# Designing a minibinder against DMP19

The target is the DNA mimic protein DMP19 C-terminal domain-containing protein from Actinoplanes sp. OR16.

Target sequence: MLTSLQDPRCDDAWQASGYPDGMKPAFTPSEADLVWNRAAAQRGDGAGDRHLSALLLAHGAVMNGGPGHAASSLGSAELDAAVAGFRYFGLKELASVVQQFPEAGSSDEEEDRLNEAYLVLAPEDSLLFDAFAAKFFGSPSDFEPIKEQR

Starting binder: MTRSRSDYGYIQIRLPIPDPEEALEDALEALEEIGAEDSVIGIMVAESDDSSILVVYVPSEERREIGRRLEEALSRR

The predicted pose of the binder on its target:
């Protein structure tokens, strides 16, 4: 774990990488960006933070390896938490698809159907970010406060 | 402004490597192995219990392919 310039844990990792020339903290990321990045690292103690973290774990898994991969790598408890997370952010159709992920292992046809259904509903991360941001600005007390970053 | 949220995709992988510095080294090596190092907009590794959480930001259009290949490469290590 490294020291931080913005979000202590996330910003330290970004700084330590130095990897891409295009990775520059040119301007202040929005509060929503900081909360999202914190949740991506599975951090944040508010109920909203925990819902976002659960959602992102499933989203990452399905986008990396499909519904069957997500169901096997997360297990039932983490998948259930992800379903609740999608519902919390008002993404009820996505929640319904994610709830079916355990059925993906039954056949290639189910895997393909669920993968396609997921991708139609969430073709890009921005759709999830927009739903998150709406909830965050509507109910900011559900999320752990952002510390002064500069 | 830095980047618009719509400009990049988010990749998250949970690694069974508790030391985040070791996980970061493995992640950078895997990104080089798959030829994606020039596409990385940002990378973070956070400590989480007995594991590390790797987060990589890449251009949106490359998120799915890089995520798949990175997951495969890291699973081979």
């Amino acid at each position: 774990m490294l020291t931080s310039l913005q979000d202590p844990r996330c910003d330290d990792a970004w700084q330590a990488s130095g990897y891409p020339d295009g990775m520059k903290p040119a301007f202040t990321p929005s509060e929503a960006d900081l909360v999202w990045n914190r949740a991506a690292a599975q951090r944040g103690d508010g109920a909203g933070d925990r819902h976002l973290s659960a959602l992102l774990l499933a989203h990452g898994a399905v986008m990396n390896g499909g519904p069957g991969h997500a169901a096997s790598s997360l297990g039932s408890a983490e998948l259930d938490a992800a379903v609740a997370g999608f519902r919390y952010f008002g993404l009820k159709e996505l929640a319904s698809v994610v709830q079916q992920f355990p059925e993906a292992g039954s056949s290639d046809e189910e895997e393909d159907r669920l993968n396609e259904a997921y991708l139609v509903l969430a073709p890009e991360d921005s759709l999830l970010f927009d739903a998150f941001a709406a909830k965050f600005f509507g109910s900011p007390s559900d999320f752990e406060p952002i510390k002064e970053q500069r | 402004m830095t980047r618009s949220r719509s400009d990049y995709g988010y990749i998250q992988i949970r690694l069974p490597i508790p030391d985040p510095e070791e996980a970061l080294e493995d992640a950078l090596e895997a990104l080089e192995e798959i030829g994606a190092e020039d596409s990385v907009i940002g990378i973070m590794v956070a400590e989480s219990d007995d594991s590390s959480i790797l987060v990589v930001y890449v251009p949106s259009e490359e998120r799915r392919e890089i995520g798949r290949r990175l997951e495969e490469a890291l699973s081979r290590r």

All structures and binding outcomes here are computed predictions, not laboratory measurements.

## Glutamine 12 to arginine, arginine 64 to glutamine

Binder Gln12, on the first strand, hydrogen-bonds to the target's Ala40 backbone and Asn64 and touches Leu57. Binder Arg64, on the third helix, lies against target Met63 and Leu119. Predicted binding is far weaker, with no reliable pose. Crowding at 12 or lost packing at 64 could be responsible.

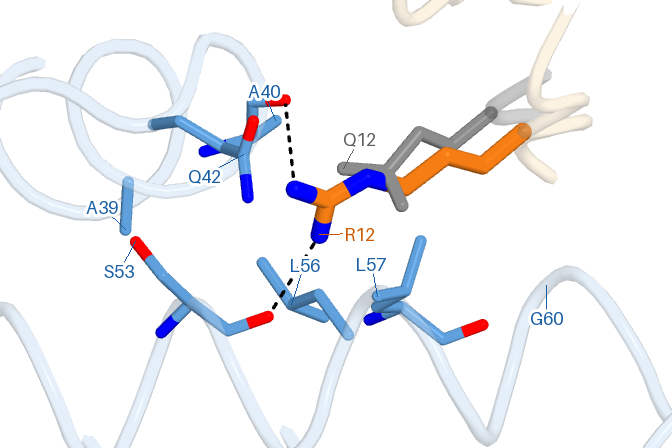
Glutamine 12 to arginine near target Ala40 and Leu57, with the old side chain gray, the new one orange and the target blue. Throughout, dashed lines are the polar contacts of just the one model drawn; the discussion ignores those that don't recur across predictions.

## Serine 6 to isoleucine

Ser6, on the binder's first helix, grazes target Glu124 and Ser126. The variant ranks about level with the current lead, still the starting binder. Isoleucine finds no steady partner, and binder Arg5 leaves target Trp36. This polar edge seems to offer a hydrophobic group little.

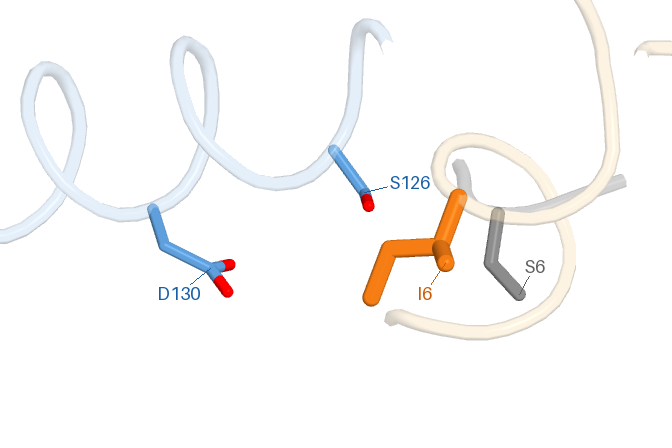
Serine 6 to isoleucine near target Ser126 and Asp130.

## Isoleucine 41 to lysine, arginine 68 to leucine

Binder Ile41 brushes target Pro20, and binder Arg68 brushes target Asn64. The pair is predicted to diminish binding. Lys41 has no steady contact, Leu68 stays marginal, and binder Tyr8 gains target Phe27. These contacts do not explain the decline.

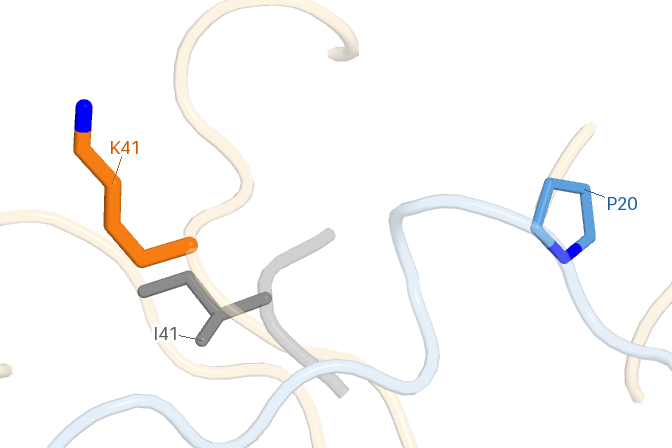
Isoleucine 41 to lysine near target Pro20.

## Glycine 42 to serine, alanine 46 to methionine

On the binder's second strand, Gly42 has no steady partner and Ala46 rests against target Ala41. The variant ranks worse. Ser42 skims target Trp14, while Met46 still meets only Ala41, so its bulk may shift the pose without useful return.

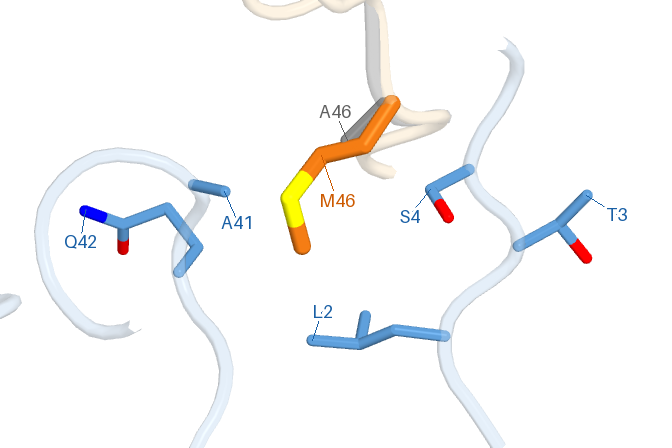
Alanine 46 to methionine near target Ala41 and Gln42, with the old binder overlaid on the new pose.

## Threonine 2 to serine, glycine 42 to lysine

Neither binder residue holds a steady target contact. Predicted binding is essentially unchanged. Ser2 grazes target Thr28, and Lys42 grazes Leu5, Trp14 and Phe27, while binder Met44 loses target Ala41. Position 42 apparently has room for a long side chain.

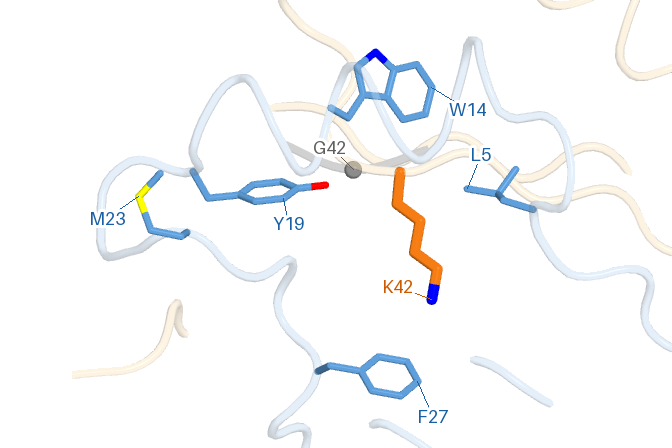
Glycine 42 to lysine near target Leu5, Trp14 and Phe27.

## Isoleucine 11 to tyrosine, leucine 28 to tyrosine

Binder Ile11 lightly touches target Asn64, while Leu28, on the second helix, has no steady partner. The variant ranks far worse and cannot be placed reliably. The larger rings may disturb the binder's own packing.

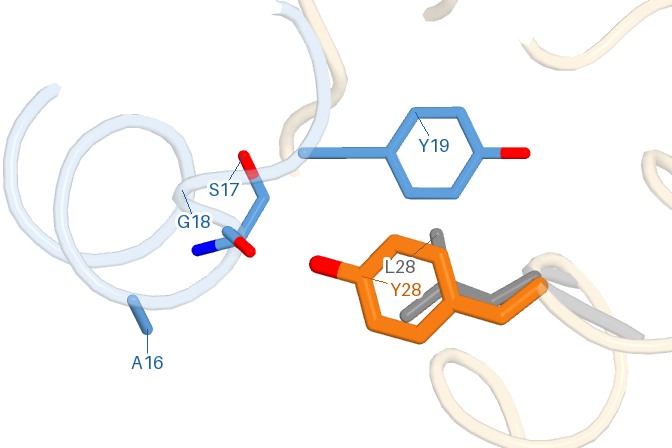
Leucine 28 to tyrosine near target Ser17 and Tyr19, overlaid on the lead's pose.

## Glutamate 32 to aspartate, arginine 63 to leucine

Binder Glu32 makes no lasting contact, whereas binder Arg63 lies against target Met63 and hydrogen-bonds to Asn64. Predicted binding is much weaker, and the pose is uncertain. Leucine cannot form that side-chain bond, a plausible but unisolated cause.

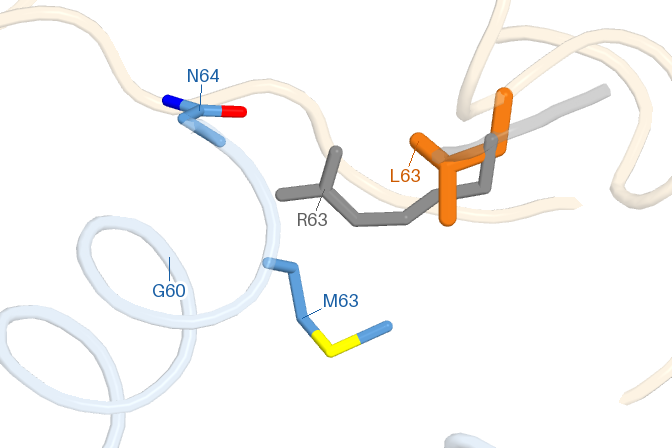
Arginine 63 to leucine near target Met63 and Asn64.

## Arginine 63 to threonine, glycine 67 to phenylalanine

Binder Arg63 engages target Met63 and Asn64, and binder Gly67 sits just within reach of Asn64. These mutations are predicted to diminish binding sharply, leaving no dependable pose. Both replacements of Arg63 suggest that its length and hydrogen bonding matter, though Phe67 could also crowd the interface.

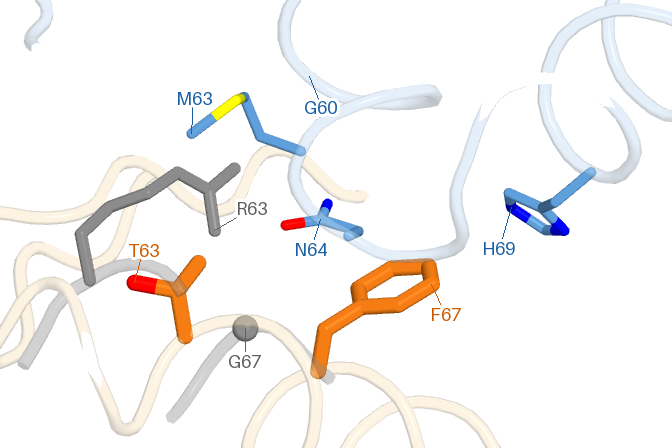
Arginine 63 to threonine and glycine 67 to phenylalanine near target Met63, Asn64 and His69.

## Isoleucine 41 to valine, isoleucine 53 to methionine

Binder Ile41 grazes target Pro20, and Ile53, on the third strand, meets target Gln42. The variant ranks better and becomes the current lead, carrying both mutations forward. Val41 brushes target Met23, while Met53 spreads across Ala41, Gln42 and Leu57. Binder Arg14 also reaches Leu57, although Gln12 loses its bond to target Ala40. Flexible methionine may fit this largely nonpolar patch better, but Val41 could contribute.

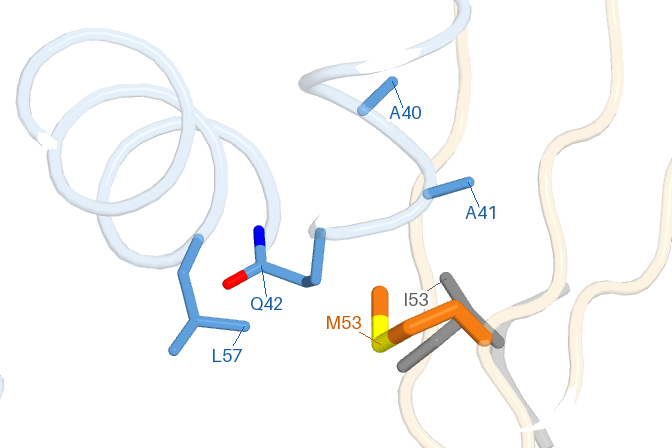
Isoleucine 53 to methionine near target Ala41, Gln42 and Leu57.

## Glutamine 12 to serine

In the current lead, binder Gln12 bonds to target Asn64 through its backbone. The ranking hardly moves, so glutamine stays. Serine keeps this bond, which probably explains the tolerance. Binder Arg14 trades target Leu57 for a hydrogen bond to the Ser73 backbone.

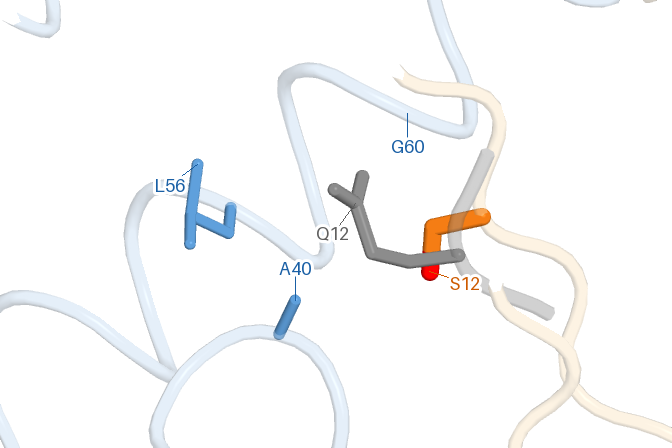
Glutamine 12 to serine near target Ala40, Leu56 and Gly60.

## Glycine 9 to tyrosine, valine 45 to glutamine

Binder Gly9 skims target Asp125, and binder Val45 has no steady partner. Predicted binding is far weaker, with no trustworthy pose. A rigid ring may fit poorly at 9, or glutamine may unsettle the binder's second strand.

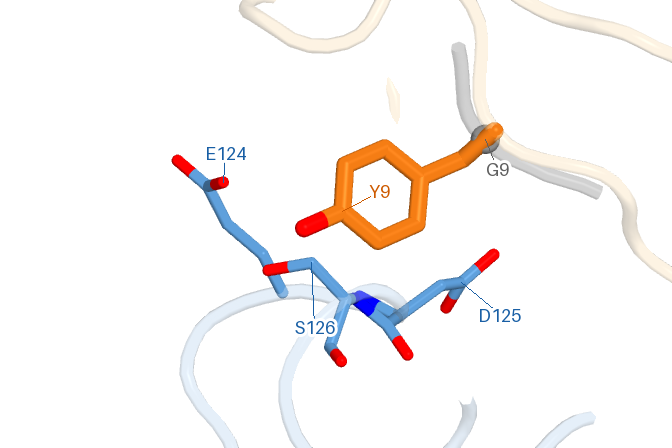
Glycine 9 to tyrosine near target Glu124 and Asp125, overlaid on the lead's pose.

## Valine 40 to isoleucine, methionine 53 to arginine

Val40, in a binder loop, makes no steady contact, while Met53 covers target Ala41, Gln42 and Leu57. The variant ranks much worse. Ile40 remains unengaged and Arg53 keeps only Gln42. Binder Arg14 loses Leu57, though Tyr10 gains target Ala40 and Leu56. A charge probably suits methionine's nonpolar patch poorly.

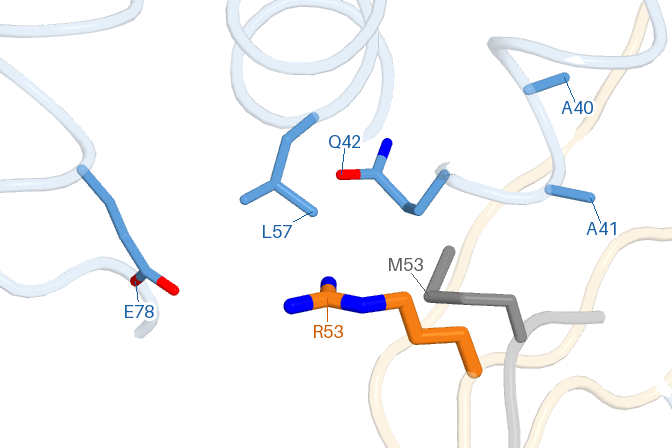
Methionine 53 to arginine near target Ala41, Gln42 and Leu57.

## Valine 55 to leucine, glutamate 71 to arginine

Binder Val55 rests on target Ala40, and binder Glu71 hydrogen-bonds to target Asn64 and His69. The pair is predicted to diminish binding greatly, and no clear pose emerges. Leucine may overfill a close fit, or arginine, a hydrogen-bond donor, may fail to replace an acceptor.

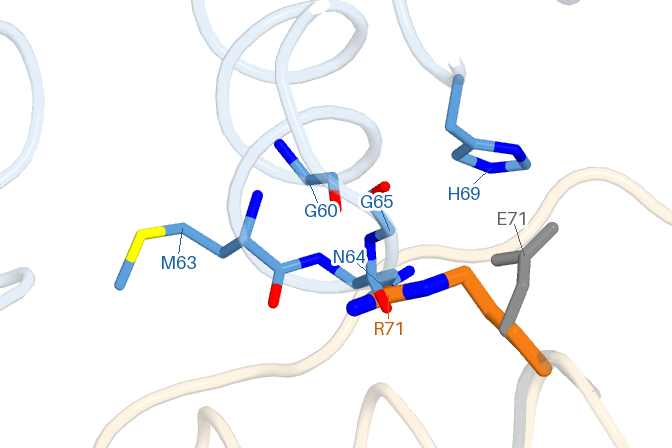
Glutamate 71 to arginine near target Asn64 and His69, overlaid on the lead's pose.

## Arginine 3 to leucine, glycine 42 to methionine

Neither binder position has a steady target partner. This variant is predicted to boost binding and becomes the current lead, with both mutations kept. Leu3 touches target Ala26 and bonds to it backbone to backbone, while Met42 grazes Asn37. Binder Tyr10 settles against target Leu56 and His59, hydrogen-bonding to the Leu56 backbone. Binder Arg14, Tyr57 and Glu71 each lose some packing. The reseated Tyr10 may explain the gain, which cannot be assigned to either mutation alone.

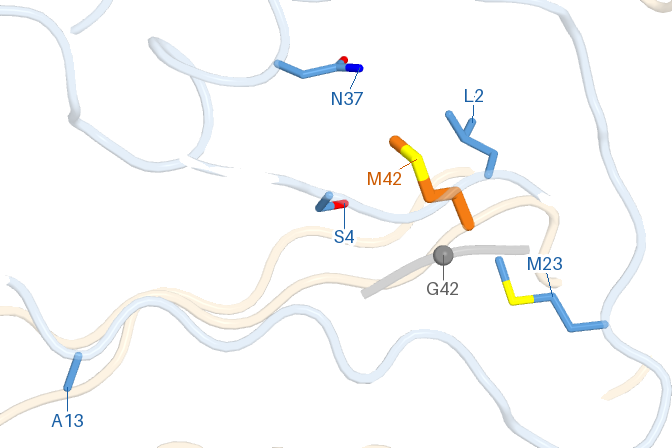
Glycine 42 to methionine near target Met23 and Asn37.

## Alanine 46 to tryptophan, glutamate 47 to tyrosine

Binder Ala46 lightly touches target Trp14, Ala41 and Arg43. Binder Glu47 meets target Ala13 and bonds through its backbone to Arg43. The variant ranks far worse. Trp46 presses against Ala13, Ala41 and Arg43, but Tyr47 only brushes Asp7. Despite some gains elsewhere, binder Tyr10 loses target Gly60 and Tyr57 loses packing against Asn37. The added bulk may lever these residues out of place.

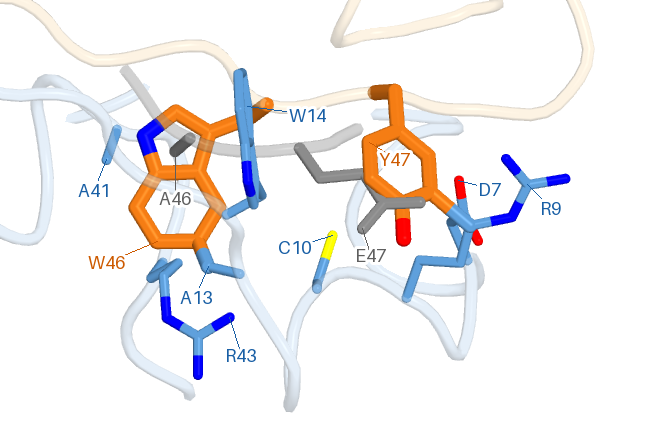
Alanine 46 to tryptophan and glutamate 47 to tyrosine near target Asp7, Ala13, Ala41 and Arg43.

## Valine 41 to alanine, methionine 53 to isoleucine

Binder Val41 grazes target Met23, and Met53 now rests on target Ala41. Predicted binding is much weaker. The new alanine skims target Tyr19, and Ile53 contacts Ala41 and Gln42. Binder Arg14 and Glu71 regain packing, but Tyr8 loses target Phe27 and Tyr10 again loses Gly60. The shifted pose may matter more than the local contacts.

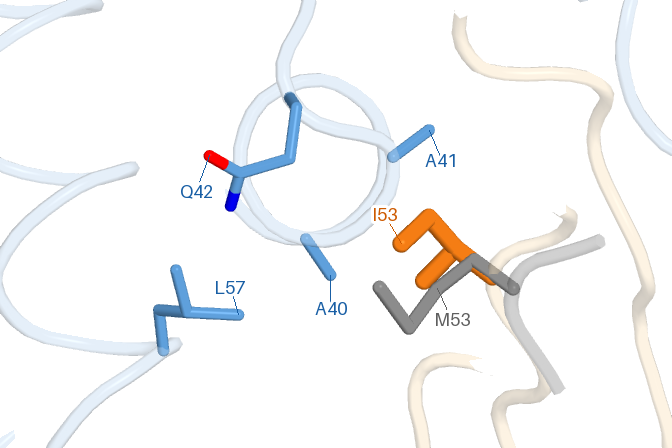
Methionine 53 to isoleucine near target Ala41, Gln42 and Leu57.

## Methionine 44 to aspartate

Met44, on the binder's second strand, lies against target Asn37. The variant ranks better and becomes the current lead. Asp44 only brushes target Ala41 and Arg43, while binder Arg5 gains a hydrogen bond to Asn37 and Tyr8 leaves Phe27. Removing methionine may free Asn37 for a polar partner. Attraction to Arg43 could help too, though no salt bridge appears.

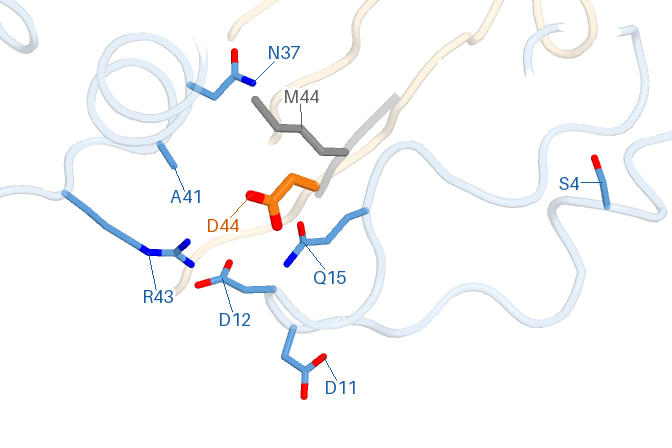
Methionine 44 to aspartate near target Asn37, Ala41 and Arg43.

## Glycine 9 to glutamate, isoleucine 13 to valine

Binder Gly9 skims target Asp125, and binder Ile13 skims target Asn64. Predicted binding stays about the same, and neither mutation is kept. Glu9 touches target Glu124 and Asp125 and bonds to the Asp125 backbone, but repulsion between like charges may cancel the benefit. Val13 remains marginal, and binder Gln12 loses target Leu57.

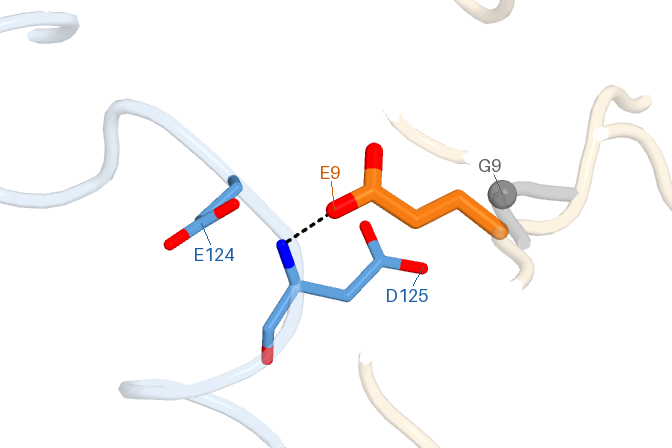
Glycine 9 to glutamate near target Glu124 and Asp125.

## Glutamate 71 to glutamine

Binder Glu71 hydrogen-bonds to target Asn64 and His69. The variant ranks level with the current lead, so glutamate stays. Gln71 keeps both bonds, its packing moving from Asn64 to His69. Hydrogen bonding therefore seems more important here than charge.

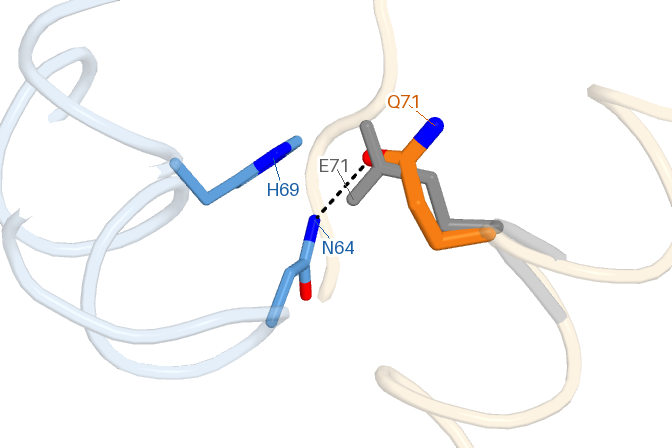
Glutamate 71 to glutamine near target Asn64 and His69.

## What this target wants from a binder

The best design carries Leu3, Val41, Met42, Asp44 and Met53. It ranks far better than the starting binder, and its interface is confidently predicted.

Final binder: MTLSRSDYGYIQIRLPIPDPEEALEDALEALEEIGAEDSVVMIDVAESDDSSMLVVYVPSEERREIGRRLEEALSRR

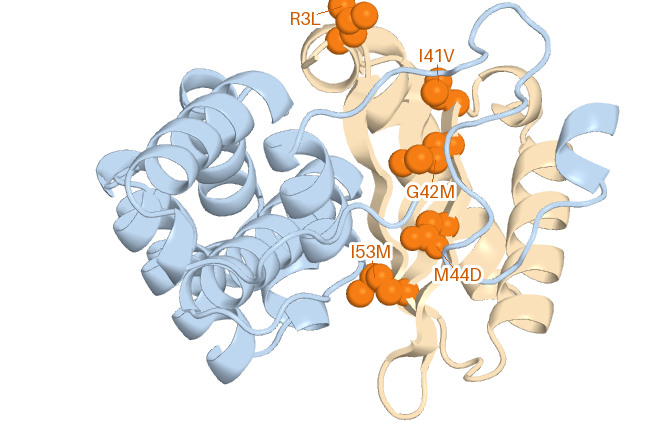
The final complex, with the target pale blue, the binder pale orange and the mutated side chains as orange spheres.

The predictions favor a polar aromatic at binder position 10, where tyrosine lies among target Trp36, Leu56, His59, Gly60 and Asp125 and bonds to the target's backbone. Binder Arg5 forms a salt bridge with target Asp33, bonds to Asn37 and rests against Trp36 and Phe129. Binder Arg14 pairs with target Glu78, and Tyr57 bonds to Asn37. None of these residues is mutated, so their importance is inferred from contacts.

Around target Asn64, the predictions favor hydrogen bonding from the binder's backbone at 12, arginine at 63, and glutamate or glutamine at 71, with binder Arg64 covering target Met63 and Leu119. Along target Ala40 to Arg43, they favor compact binder residues at 46 and 55, methionine at 53, and aspartate over methionine at 44.

Changes to avoid, all judged from paired mutations, include bulk at 46, arginine at 12, 53 or 71, shorter residues at 63, and aromatic rings at 9, 11, 28, 47 or 67. Extra local contacts appear to count for little when Tyr10 loses its hold on target Gly60.